Biochemist: The target is a CBS domain-containing protein from Oxalobacteraceae.

Target sequence: MPPKKPFKPFANEADVLEIGNLMLENRLDRITISGDVDLTADKAGLALARRLHAQLGAVVEALEARELPERLPPPDAETVDNPFV

Starting Fv, numbered sequentially along each chain: VH: EVQLQESGPSLVKPSQTLSLTCSVTGDSITRDLSSWIRKFPGNKLEYMGYISPLGIIGYHPSLKSRISITRDTSKNQYYLQLNSVTTEDTATYYCARRSLQYWGQGTSVTVSS VL: DIVLTQSPATLSVTPGDSVSLSCRASQSIDDLLHWYQQKSHESPRLLIKYASTLESGIPSRFSGSGSGTDFTLSINSVETEDFGMYFCQQNEDIIKTFGGGTKLEIK

All structures and binding effects here are predicted, not measured.

What does VH Y50→V/P53→I/R98→W do?

Structural biologist: It is predicted to destabilize the complex severely. Originally, VH Y50 rests on target V16, VH P53 on M23 and E25, and VH R98 forms a salt bridge with D36. No reliable pose remains, so I cannot single out one edit.

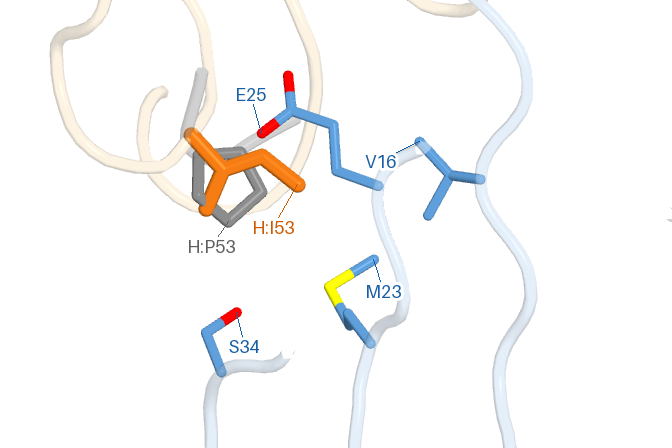
VH P53→I near target V16, M23, E25 and S34, with the old side chain gray, the new one orange and target residues blue. These views use one predicted model apiece and draw its polar contacts as dashes; the text counts only contacts that most of the models share.

Biochemist: Back on the starting design, what about VH R98→P, in CDR-H3?

Structural biologist: That is predicted to be harmless, without a gain. Proline gives up the salt bridge to target D36 and the packing on N21, and the pose shifts. The bridge appears dispensable, but the starting design remains the incumbent.

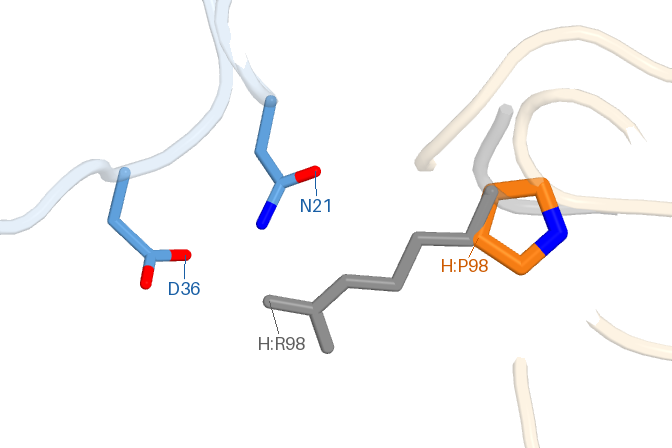
VH R98→P with target N21 and D36.

Biochemist: And VH I56→R/R98→P with VL I94→M?

Structural biologist: The modelled interface improves, making this the incumbent. Like isoleucine, VH R56 packs on target A14 and V16, but it adds hydrogen bonds to the backbone of E13 and N26, despite the nearby positive charge of R27. The longer VL M94 adds target L17 to its contacts with V16 and E18. VH S99 and Q101 gain hydrogen bonds to target E18 and N21. The edits share the credit.

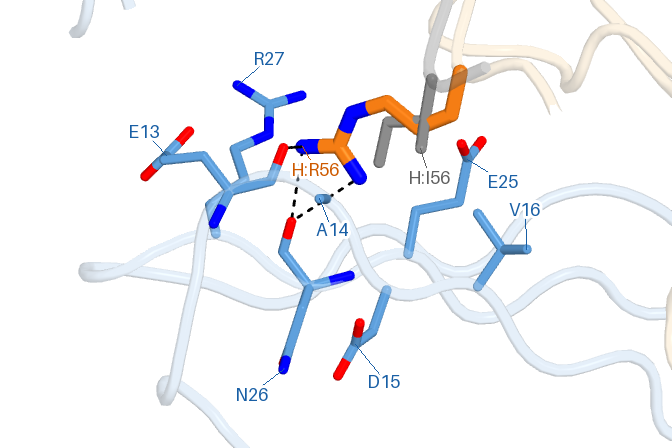
VH I56→R among target E13, A14, V16, E25, N26 and R27.

Biochemist: How does VL D31→S, in CDR-L1, fare?

Structural biologist: The modelled interface holds level, so the incumbent stays. Aspartate's salt bridge to target R51 gives way to serine packing on A44. VL E92 now pairs with R51, which may compensate.

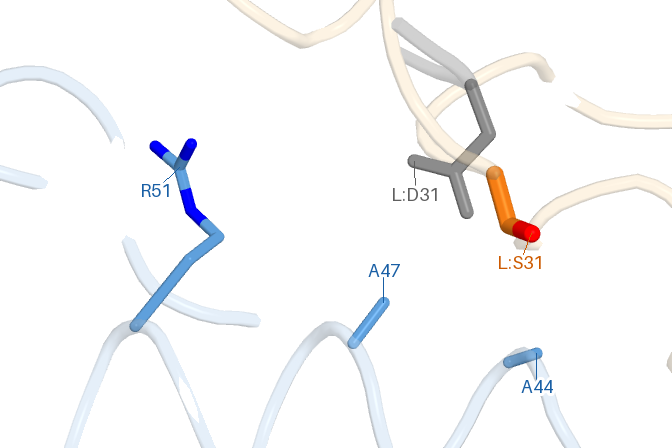
VL D31→S beside target A44, A47 and R51.

Biochemist: What about VH R56→K, in CDR-H2?

Structural biologist: It is predicted to be harmful, and is dropped. Lysine keeps both hydrogen bonds to the target backbone and the packing on A14 and V16, so local contacts explain little. Elsewhere, VH P53 loses target S34 and VH Q101 loses its bond to N21, perhaps reflecting a subtly altered fit.

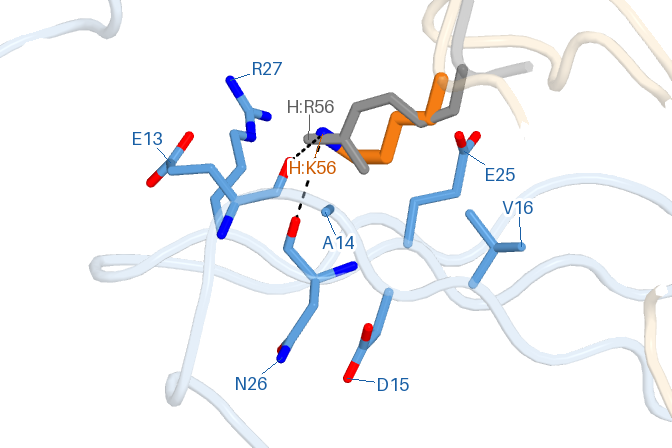
VH R56→K near target E13, A14, V16, E25 and N26.

Biochemist: Next is VH L54→Y/R56→N with VL Y50→I.

Structural biologist: The modelled interface deteriorates sharply, with no dependable pose. In the incumbent, VH L54 lies against target E25 and T32, VH R56 bonds to the target backbone, and VL Y50 only grazes G20. A bulkier residue 54 and a shorter residue 56 could both disturb CDR-H2, but their effects are inseparable from the VL edit.

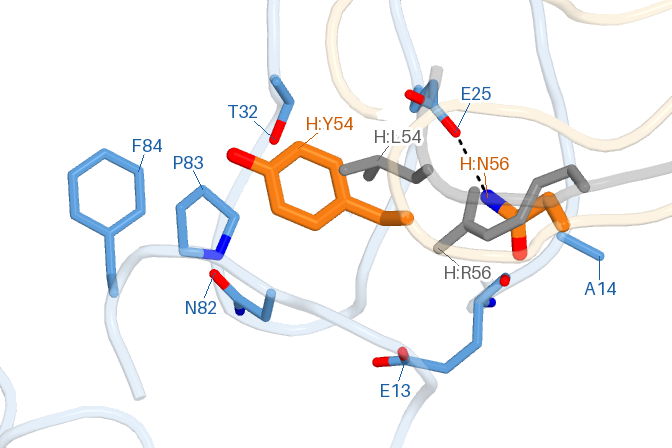
VH L54→Y/R56→N with target E13, A14, E25 and T32.

Biochemist: What happens with VL D31→Y?

Structural biologist: This edit is predicted to stabilize the complex and joins the incumbent. Tyrosine trades the salt bridge to target R51 for packing on helical K43, A44 and A47. VL D30 takes over the bridge, and VL Y50 packs on target G20 and L48. Small alanines plausibly leave room for a ring, which covers more helix than serine does.

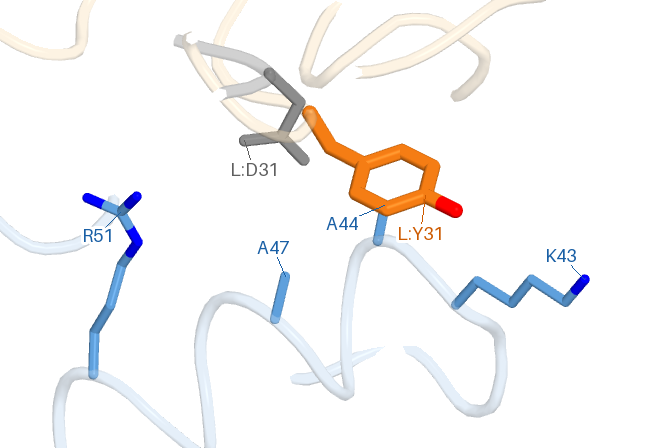
VL D31→Y beside target K43, A44, A47 and R51.

Biochemist: And VH R31→N, in CDR-H1?

Structural biologist: It is predicted to be harmless, but isn't kept. Arginine only brushes target S34, G35 and D36, and asparagine still brushes the first two, so there seems little to lose.

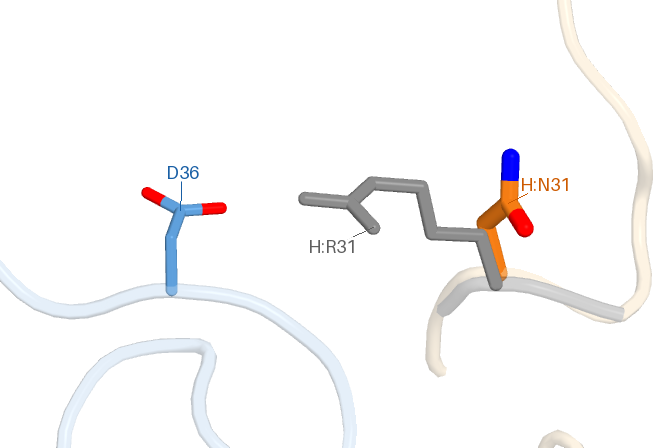
VH R31→N near target D36.

Biochemist: What comes of VH R56→S with VL Q27→D/Y50→L?

Structural biologist: The modelled interface neither improves nor deteriorates, and the incumbent stands. VH R56, which by now forms salt bridges with target E13 and E25, gives way to a serine retaining only A14 packing and the E13 backbone bond. VL residue 27 exchanges packing on target M1 for a faint touch on P2, and VL L50 keeps L48 but loses G20. These losses don't explain the tie, though it shows arginine is replaceable in this combination.

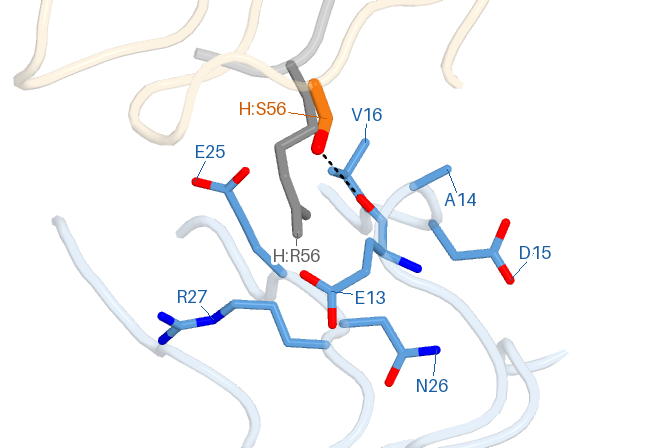
VH R56→S among target E13, A14, V16, E25 and N26.

Biochemist: How about VH P53→Y alone?

Structural biologist: It is predicted to be very harmful and is discarded. Proline sits against target M23, whereas tyrosine yields no trustworthy pose. I infer that this spot needs a compact residue or proline's constraint on the loop. That also fits isoleucine's presence in the first step.

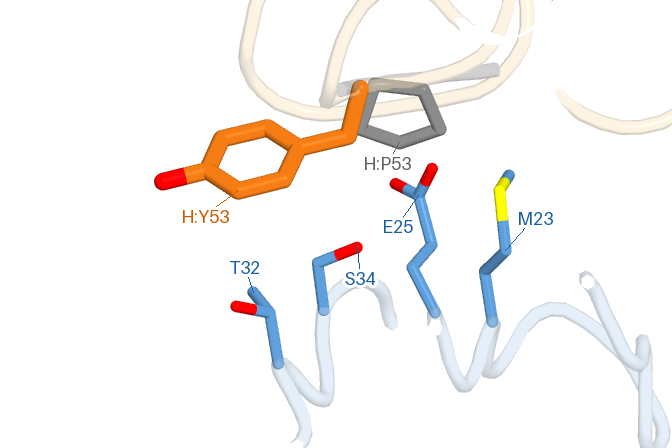
VH P53→Y with target M23, E25, T32 and S34.

Biochemist: What does VL D30→E do?

Structural biologist: The modelled interface is essentially unchanged, so aspartate stays. Either acid forms the salt bridge with target R51, suggesting that charge matters more than length here.

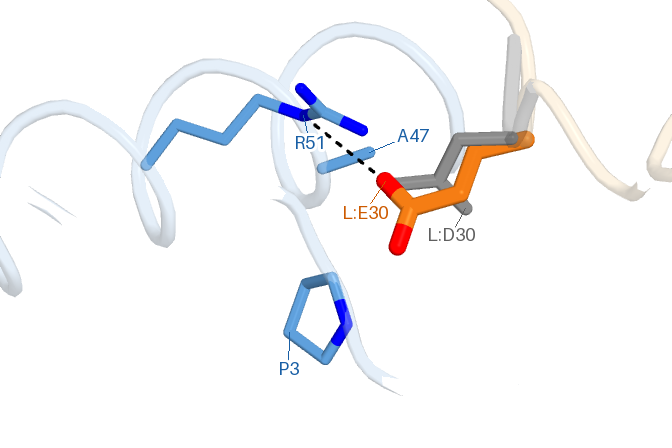
VL D30→E near target P3, A47 and R51.

Biochemist: And VH D32→N, in CDR-H1?

Structural biologist: That is predicted to be helpful, giving a new incumbent. Aspartate makes only glancing contact with target N21 and G35, while asparagine hydrogen-bonds to the N21 backbone. Neighbouring VH R31 gains a backbone-to-backbone bond with target G35. An amide can donate a hydrogen bond where a carboxylate cannot, and shedding negative charge near target D36 may also help.

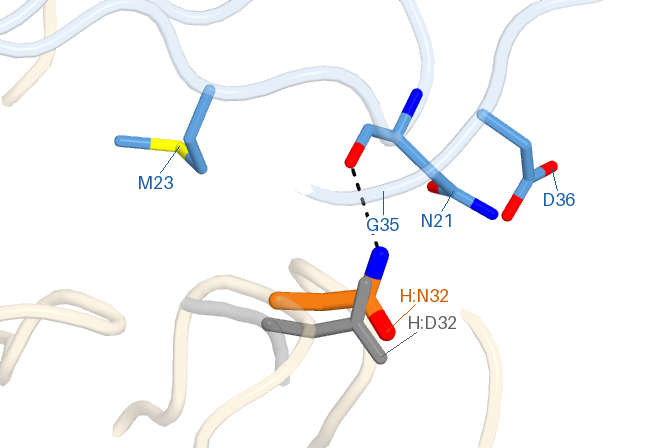
VH D32→N beside target N21, M23, G35 and D36.

Biochemist: With that asparagine in place, how does VL D30→E fare?

Structural biologist: Again it is predicted to be harmless. Glutamate preserves the bridge to target R51 and adds packing on M1, with no evident benefit. The incumbent keeps aspartate.

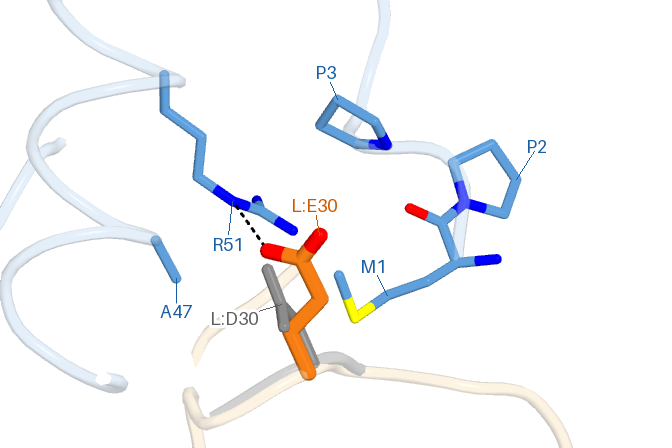
VL D30→E with target M1, P2, P3 and R51.

Biochemist: What about VH Y50→R with VL Y31→L/Y50→W?

Structural biologist: The modelled interface deteriorates badly, and none is kept. VH R50 still contacts target V16, but brings a charge to that nonpolar side chain. VL L31 only skims target K43 and A44, where tyrosine packs. VL W50 lies on target G20 and L48 without tyrosine's hydrogen bond to the G20 backbone. VH R31, P53 and L54 also lose contacts. Any of the three edits could contribute.

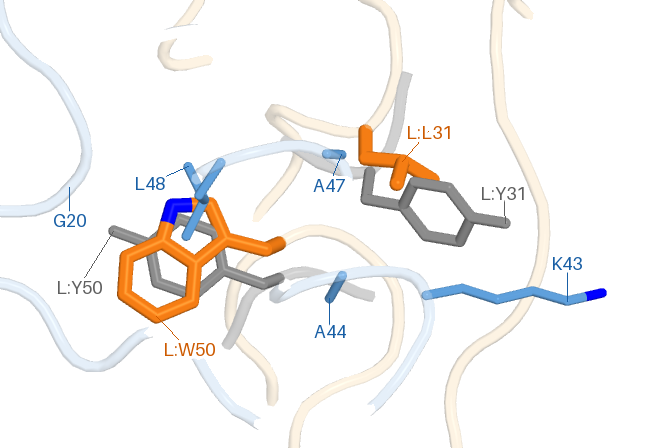
VL Y31→L/Y50→W near target G20, K43, A44, A47 and L48.

Biochemist: And VH P98→T?

Structural biologist: It is predicted to destabilize the complex, so proline stays. Both residues pack on target N21. Despite some new contacts elsewhere, VH R31 loses its bond to target G35, VH P53 loses S34 and VH L54 loses R27. Threonine may seat the loops differently. Rigidity alone is a doubtful explanation, since arginine ties with proline in the starting design.

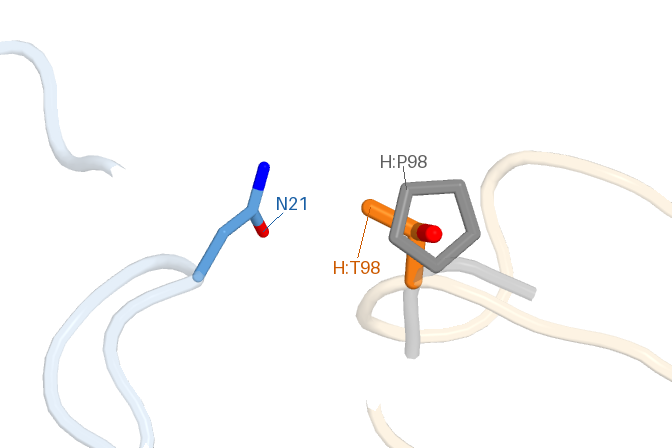
VH P98→T beside target N21.

Biochemist: Which design is best overall?

Structural biologist: The incumbent, carrying VH D32→N/I56→R/R98→P and VL D31→Y/I94→M. Its modelled interface is confident and greatly improved over the start.

Its sequence: VH: EVQLQESGPSLVKPSQTLSLTCSVTGDSITRNLSSWIRKFPGNKLEYMGYISPLGRIGYHPSLKSRISITRDTSKNQYYLQLNSVTTEDTATYYCARPSLQYWGQGTSVTVSS VL: DIVLTQSPATLSVTPGDSVSLSCRASQSIDYLLHWYQQKSHESPRLLIKYASTLESGIPSRFSGSGSGTDFTLSINSVETEDFGMYFCQQNEDMIKTFGGGTKLEIK

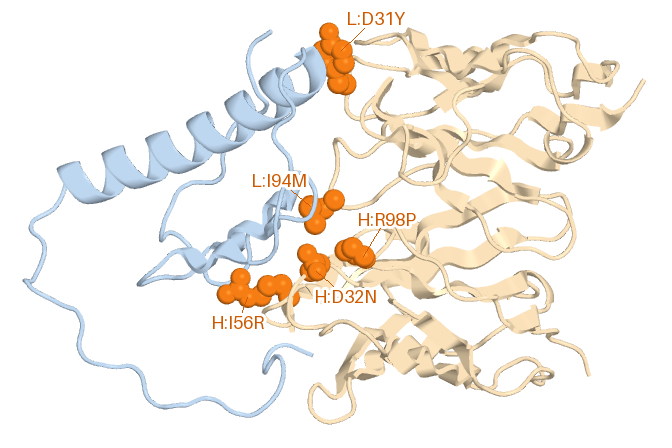
The whole final complex, with the target pale blue, the binder pale orange and side chains that differ from the start as orange spheres.

Biochemist: So what does this target want from a binder?

Structural biologist: Along the target strands bearing V16, M23 and E25, the predictions favor nonpolar packing from VH L33, Y50, P53 and L54 and VL M94, with VH S52 bonding to E25 and VL K96 pairing with E18. They also favor hydrogen-bond donors facing the target backbone: asparagine at VH 32 for N21, and arginine at VH 56 for E13 and N26, though serine is tolerated there in one combination.

On the target helix, they favor tyrosine at VL 31 against K43 and A44, and either acid at VL 30 for R51. Proline suits VH 98 without needing a salt bridge.

The edits predicted to be harmful on their own are VH P53→Y, R56→K and P98→T. Replacing VH Y50 or L54 also looks risky, though that evidence comes only from combined edits.